Designing a minibinder against a DUF4417 domain-containing protein

The target was a DUF4417 domain-containing protein from Lactobacillaceae.

Target sequence: MLNLRNAYFTDDDEFPVLLTQGEDFKRPFQMIRFSDRKDVSLNDAICFYEWDRKFNRRLEDNQLSKLIFDFKRAGSIVQPDYSIFADDPLILQKLAVFNKNRVAYELQSCGIEVIPNLRWGDERSFDFAFAGIPKHQVCAIGTYGQIRDKEKRYLFEAGLEQALIQTEPKEILIYGSMPSTIFGPYQSTIAFYQYNNWRSNAFAEKVI

Starting binder sequence: SYLEYRKLHYQRTIGYAKRMIALFEKSGLAKERPKAFRLLQELHVAGKAMLAKVKREMKEEAARNQ

A model of the two together, with the target as the first chain:
């Protein structure tokens, strides 16, 4: 039975605080989408870079415990990628952040390694989107659908800067495209590893 | 469609908020965690407002396509 009984919570918004990754944590070989999780191995991470409808009902607090055995077949789980709509009132954006932290903590409490997913709404969300994520972790970011439109690209670049400042990640795992015009400014200070096709991308490549 | 996706999202948000408000009232958590309880009430209000907005946009879209 999964719960938040022993969790710490952030001061401002009472988001669950994630536990740190274990000292023996290793970068996954592949990222495999939740909908394809039957193919996962202990060298892989399960991710949620797909439509919310593929996973959101399955990750509700009354359903999550049914997935524990499935998740333990993976080496780690990436935090859920709940949609955050830039034009939503802040309380709805905060719900998405709360839920991704809840799932992460509940899985961590069962001994499952979690990769923080760095996700944000509009610029107003920079005050809370990264709350509860410990510094110096291996984190993940999805770029699919986030950088093709000029307005989305601007917001993506602004949020990436804030994510890196606030979480000071050890490494960043990128699911999707990784243009040098966006990521080049950070490559001398942070290691990036790209995952494009979860089954055919056998080796994440560090971008130097 | 995109609007139907957002409609479902807000319907689920409303349902969640209602269940959690009821749980907080029944369990005494409304007194123990008053900030969290207020946020659930705000969530309920915001969810209903966004659902109404999406429903209006869907009606306007349907009218344009006739």
């Amino acid at each position: 039975m999964l719960n938040l009984r022993n969790a710490y919570f952030t001061d401002d918004d009472e988001f669950p605080v994630l536990l740190t990754q274990g000292e023996d944590f290793k970068r996954p070989f592949q990222m495999i989408r939740f909908s394809d999780r039957k193919d996962v191995s202990l060298n892989d991470a399960i991710c949620f870079y797909e439509w919310d409808r593929k996973f959101n009902r399955r990750l509700e607090d009354n359903q999550l415990s049914k997935l524990i055995f499935d998740f333990k077949r993976a080496g780690s789980i990436v935090q859920p990628d709940y949609s955050i709509f830039a034009d939503d009132p802040l309380i709805l954006q905060k719900l998405a952040v709360f839920n991704k932290n809840r799932v992460a903590y509940e899985l961590q409490s069962c001994g499952i390694e979690v990769i923080p997913n760095l996700r944000w709404g509009d610029e107003r969300s920079f005050d809370f989107a990264f709350a509860g994520i410990p510094k110096h972790q291996v984190c993940a970011i999805g770029t699919y659908g986030q950088i093709r439109d000029k307005e989305k690209r601007y917001l993506f670049e602004a949020g990436l800067e804030q994510a890196l400042i606030q979480t000071e990640p050890k490494e960043i795992l990128i699911y999707g495209s990784m243009p040098s015009t966006i990521f080049g400014p950070y490559q001398s200070t942070i290691a990036f590893y790209q995952y494009n096709n979860w089954r055919s991308n056998a080796f994440a490549e560090k971008v130097i | 469609s995109y609007l139907e996706y957002r409609k479902l999202h807000y319907q689920r948000t409303i349902g969640y908020a209602k269940r959690m408000i009821a749980l907080f009232e029944k369990s005494g958590l409304a007194k123990e965690r008053p900030k969290a309880f207020r946020l659930l009430q705000e969530l309920h209000v915001a969810g209903k407002a966004m659902l109404a907005k999406v429903k209006r946009e869907m009606k306007e879209e349907a009218a344009r396509n006739q």

Every structure and effect on binding here was computed, so each is presumably a reasonable guess, but none was measured.

1. The first candidate was Y10H. In the binder's first helix, Y10 hydrogen-bonded to target D88 and lay against both D88 and L92. Introducing Y10H was predicted to lower binding sharply. No reliable bound structure emerged, but histidine may have been too short and polar to do both of tyrosine's jobs. The starting design remained the baseline.

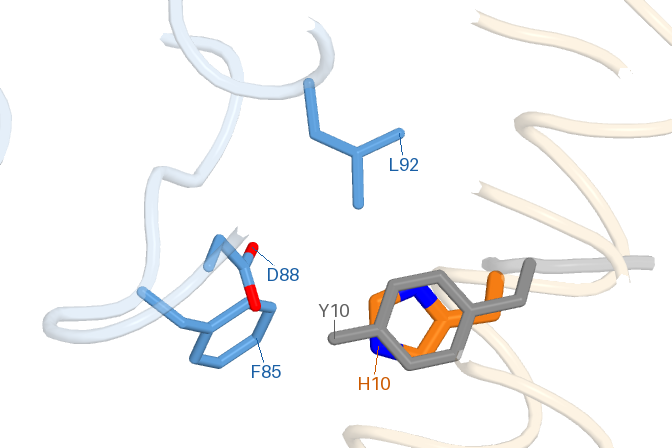
Y10H with target F85, D88 and L92, showing the old side chain in gray, the new one in orange and the target's residues in blue. Each close-up shows one of several predicted models, with close polar atoms joined by dashes; some don't hold up in repeat predictions, and the text doesn't count them.

2. Here A36Y/M50N was examined, in the second helix, where A36 grazed target E14 and M50 rested on target P89 and L92. Predicted binding was diminished, and the binder could not be placed with confidence. Tyrosine may have crowded the interface, or asparagine may have given up a hydrophobic contact; the two effects could not be separated.

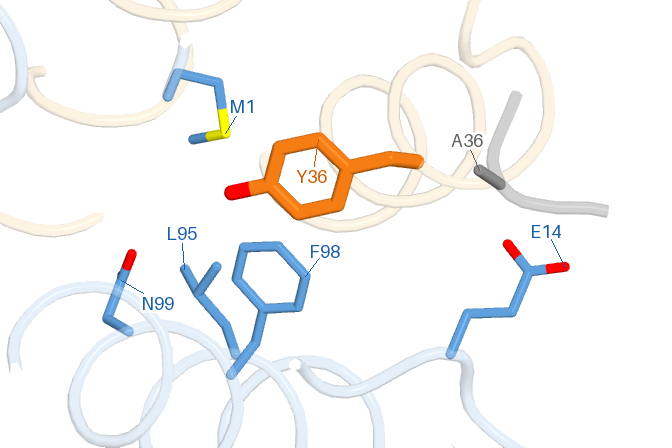
A36Y with target M1, E14, L95, F98 and N99.

3. It was through R6L/G47Y that the binder was modified next. R6 lay against target F85 and formed salt bridges with D87 and D88, while G47 only just reached target L92. Computed affinity fell steeply, leaving no trustworthy arrangement to inspect. Lost charge pairing and a large ring in glycine's place were both plausible causes.

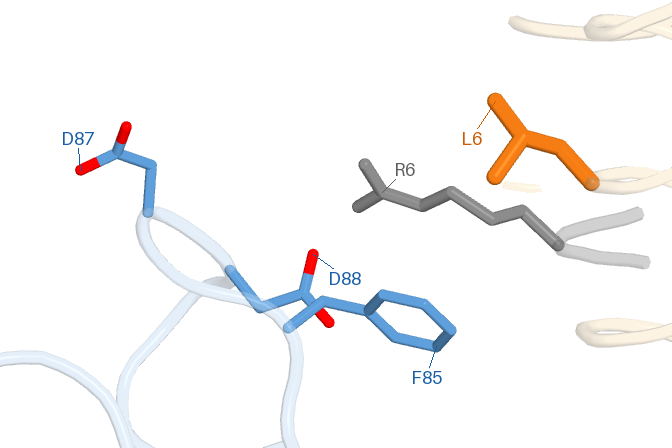
R6L with target F85, D87 and D88.

4. R6K changed that same arginine alone, keeping a positive charge beside target F85, D87 and D88. This variant's modelled affinity probably sank below the baseline. Its placement was uncertain, but charge alone seemed insufficient: arginine's flat, branched tip can lie on a ring and engage neighboring carboxylates more readily than lysine's amine.

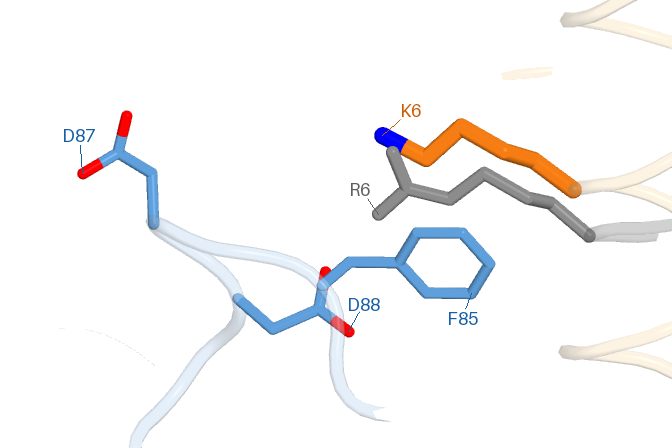
R6K with target F85, D87 and D88.

5. Y16F removed the hydroxyl from a first-helix ring that touched target L95. Introducing it was predicted to raise binding. F16 kept L95 and also reached target N99 and R102, while binder R33 and K35 gained contacts with target E14. Without a hydroxyl to accommodate, the ring presumably settled better against the target helix. This candidate became the baseline.

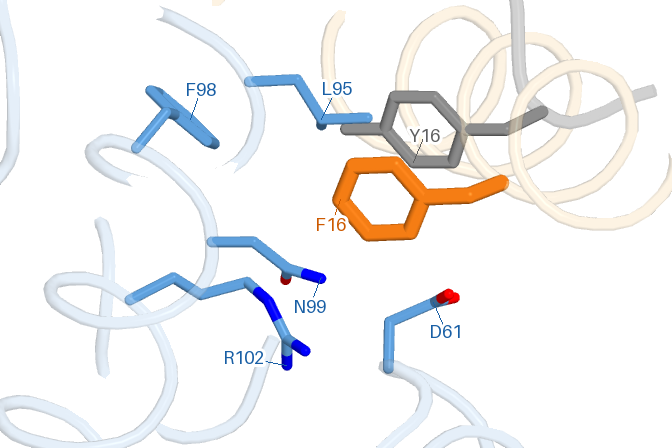
Y16F with target D61, L95, F98, N99 and R102.

6. Next, Y5M/R12D was examined. In the baseline's first helix, Y5 touched target W51 and F85, and R12 sat near the like charge of target R57. Predicted binding was greatly enhanced. M5 retained F85, while D12 formed a salt bridge with target R53 and a hydrogen bond with N56. Trading repulsion for attraction was a likely contribution, although neither substitution was tested alone. Both were carried into the new baseline.

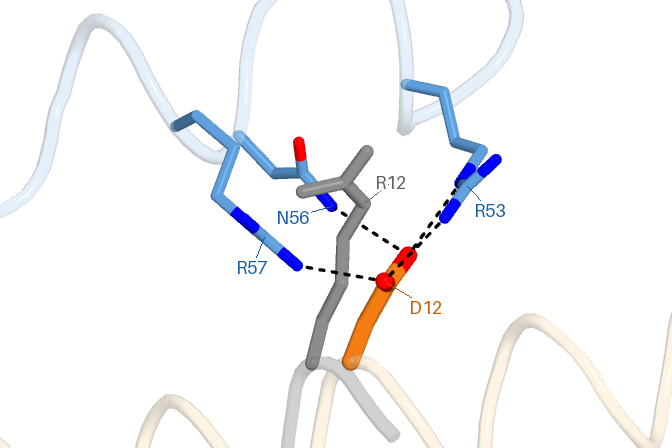
R12D with target R53, N56 and R57.

7. Through F24W, the binder received a larger ring late in its first helix, where F24 met target F98. Its computed affinity fell. W24 found no lasting contact, and binder L29 lost target M1, while binder R33 and K35 lost interactions with target E14. The indole may have been too large for the site, unsettling the nearby loop.

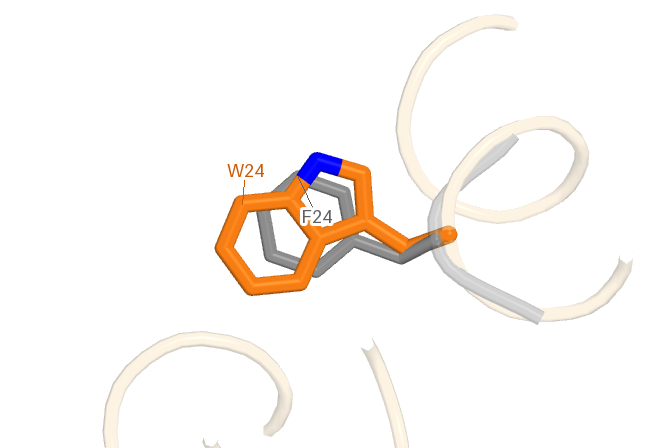
F24W, with the old binder laid onto the new pose and no target residue close enough to draw.

8. M50Y put a ring where the binder's methionine covered target P89 and L92. The variant's predicted affinity probably stayed level with the baseline. Tyrosine covered the same residues, suggesting that this patch accepted either kind of large, mostly nonpolar side chain. The baseline kept M50.

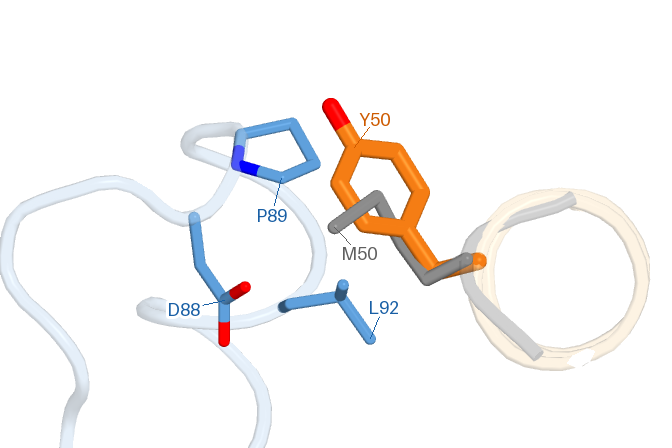
M50Y with target D88, P89 and L92.

9. Y2W enlarged a residue near the binder's amino terminus that only brushed target F85. Introducing it was expected to leave binding about the same. W2 made fuller contact with F85, but perhaps added little because binder M5, R6 and H9 were already gathered there. It was not carried forward.

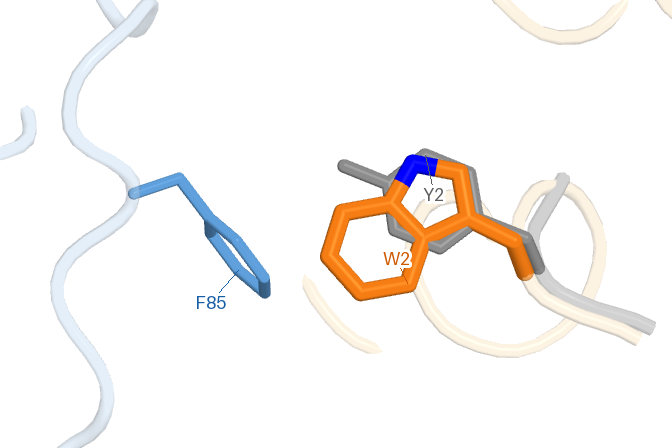
Y2W with target F85.

10. Here L29I/E42D was examined. L29, in the loop between the binder's helices, nestled against target M1, L4 and R5, while E42 leaned on target I91. Modelled binding was diminished. I29 held no stable contact, D42 scarcely reached I91, and binder F24 lost target F98. Altered branching in the loop, shorter reach in the helix, or both could have been responsible.

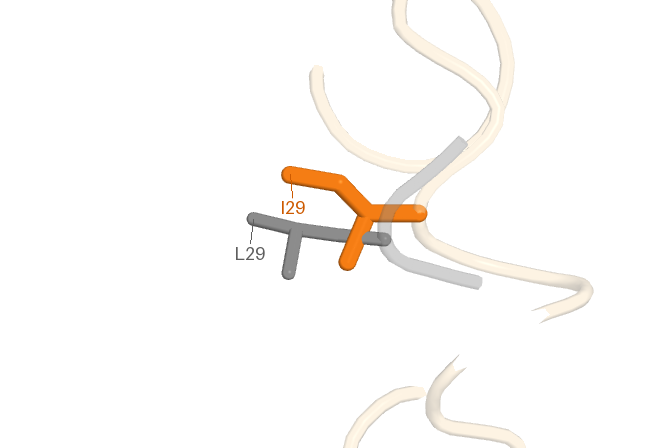
L29I, with the old binder superimposed on the new pose and no target residue near enough to show.

11. It was through L8F that the first helix was modified next, at a leucine resting against target R53. Predicted affinity fell sharply. F8 still touched R53, and binder H9 gained target S83, but binder R6 lost its salt bridge to target D87, and contacts farther along the binder also slipped. The local contact did not explain so large a drop, though the ring may have nudged the helix out of position.

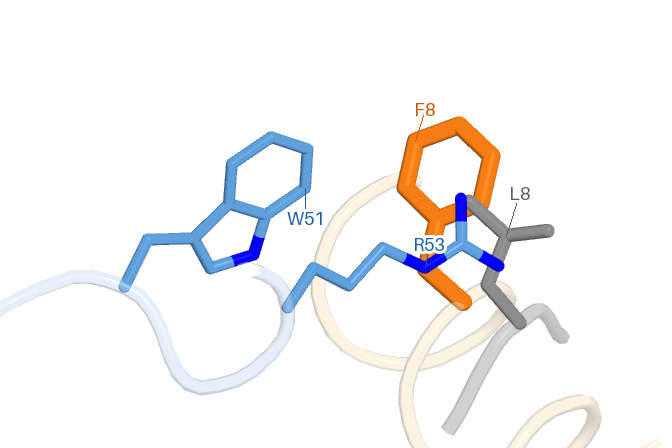
L8F with target W51 and R53.

12. T13M/L29Q replaced a first-helix threonine touching target L92 and the loop leucine on target M1, L4 and R5. This variant's computed affinity probably sank below the baseline. M13 reached target L95 as well as L92, but Q29 had no settled partner, and binder L23 and F24 lost contacts. A polar residue in the loop may have cost more than methionine offered.

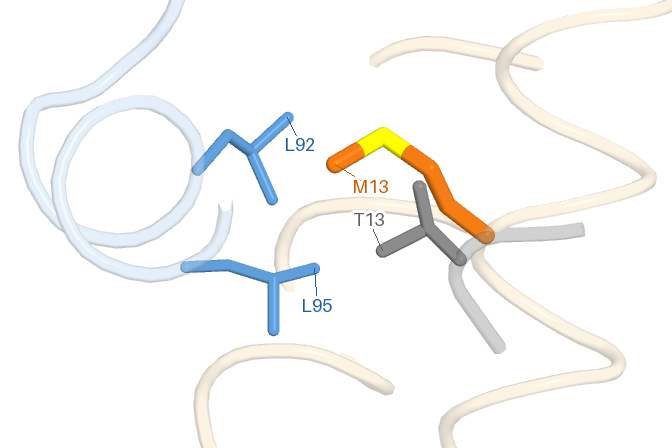
T13M with target L92 and L95.

13. D12E/L29V lengthened the acid that engaged target R53 and N56, and shortened the leucine on target M1, L4 and R5. Introducing the pair was predicted to lower binding greatly. The binder shifted: E12 kept the hydrogen bond to N56 but lacked the salt bridge, V29 made no consistent contact, and binder F16 lost target E60 and N99. Side-chain length plausibly mattered at either substituted site.

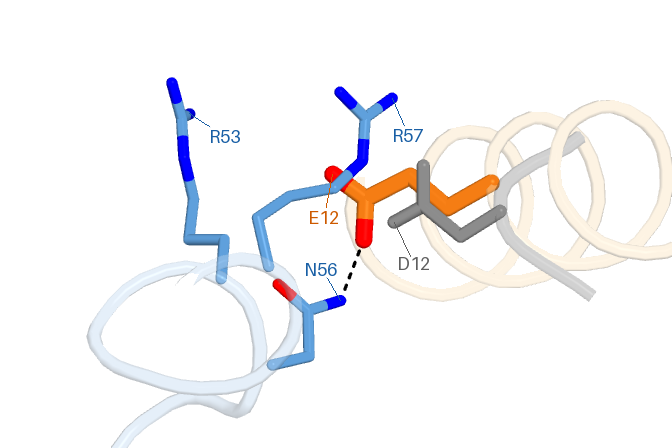
D12E with target R53, N56 and R57.

14. Then F16S/S27Y was examined. F16 sat against target E60, L95 and N99, while S27, at the end of the first helix, touched target M1 and made a backbone hydrogen bond with R5. Predicted binding was severely diminished. S16 merely skimmed E60, Y27 held no steady contact, and binder F24 left target F98. Removing the ring probably left a gap, although added bulk beside the loop could also have contributed.

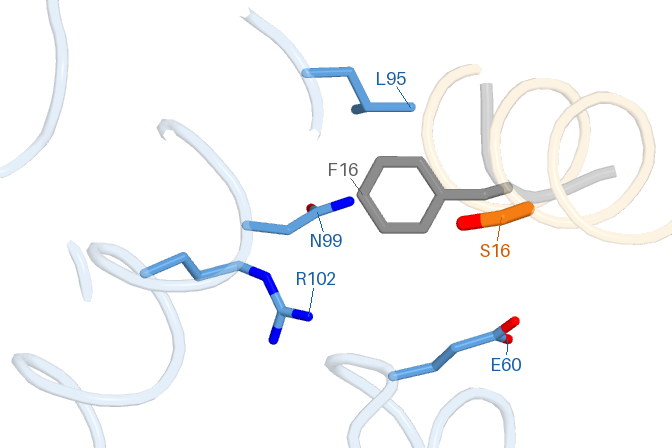
F16S with target E60, L95, N99 and R102.

15. Through E32Q, the binder's loop was modified at a glutamate that formed a salt bridge with target R5. Computed affinity held roughly steady. Q32 only grazed target R5 and E14, and binder L29 lost target M1. The bridge apparently contributed little, as often happens when water competes for the charges. The baseline kept E32.

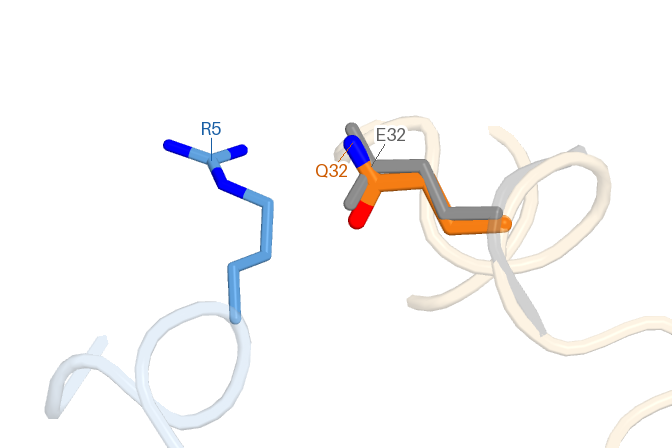
E32Q with target R5.

16. L43A trimmed a second-helix leucine that pressed on target L92 and L95. The variant's predicted affinity probably rose above the baseline. A43 kept only L95, but binder L39 gained target F15 and L95, and binder R19 formed a salt bridge with target D61. The smaller side chain may have let its neighbors settle closer to the target. This substitution was kept.

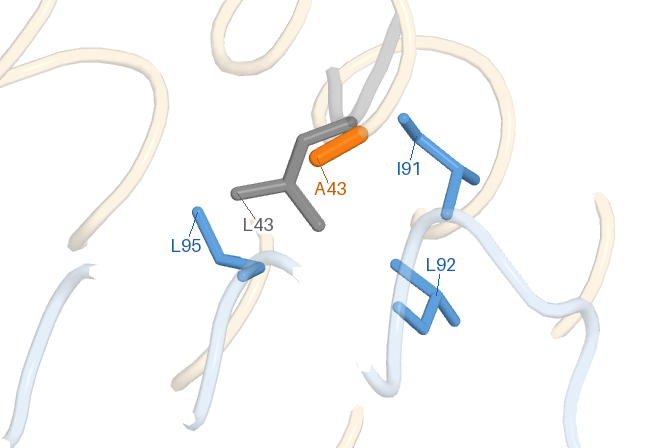
L43A with target I91, L92 and L95.

That candidate, carrying Y5M/R12D/Y16F/L43A, was the best overall. It was predicted to bind far better than the starting design, and its interface was modelled with confidence.

Final binder sequence: SYLEMRKLHYQDTIGFAKRMIALFEKSGLAKERPKAFRLLQEAHVAGKAMLAKVKREMKEEAARNQ

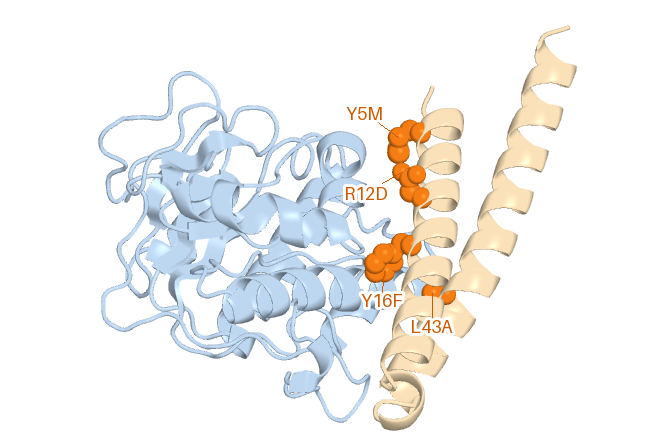
The whole final complex, with the target in pale blue, the binder in pale orange and the side chains of Y5M/R12D/Y16F/L43A as orange spheres.

So what did this target want from a binder? Along the first helix, the predictions favored arginine at 6 against target F85, D87 and D88, tyrosine at 10 against target D88 and L92, and leucine at 8 beside target W51 and R53. They preferred phenylalanine to tyrosine at 16, over target L95 and N99. They also favored aspartate at 12, facing the target's basic R53 and R57, although it arrived together with methionine at 5.

Farther along, the predictions favored binder F24 on target F98 and binder L29 on target L4 and R5. Every candidate that replaced L29 lost that contact and fared worse, though each carried another substitution. On the second helix, they favored a small alanine at 43 beside the well-packed L39, and accepted either methionine or tyrosine at 50.

The changes to avoid, by these predictions, were lysine at binder position 6, histidine at 10, and bulkier aromatic side chains at 8 or 24. A larger ring at 2 brought no clear gain, and the charge at 32 appeared dispensable. A side chain seemed to help most when it suited its own patch and let the rest of the binder sit well.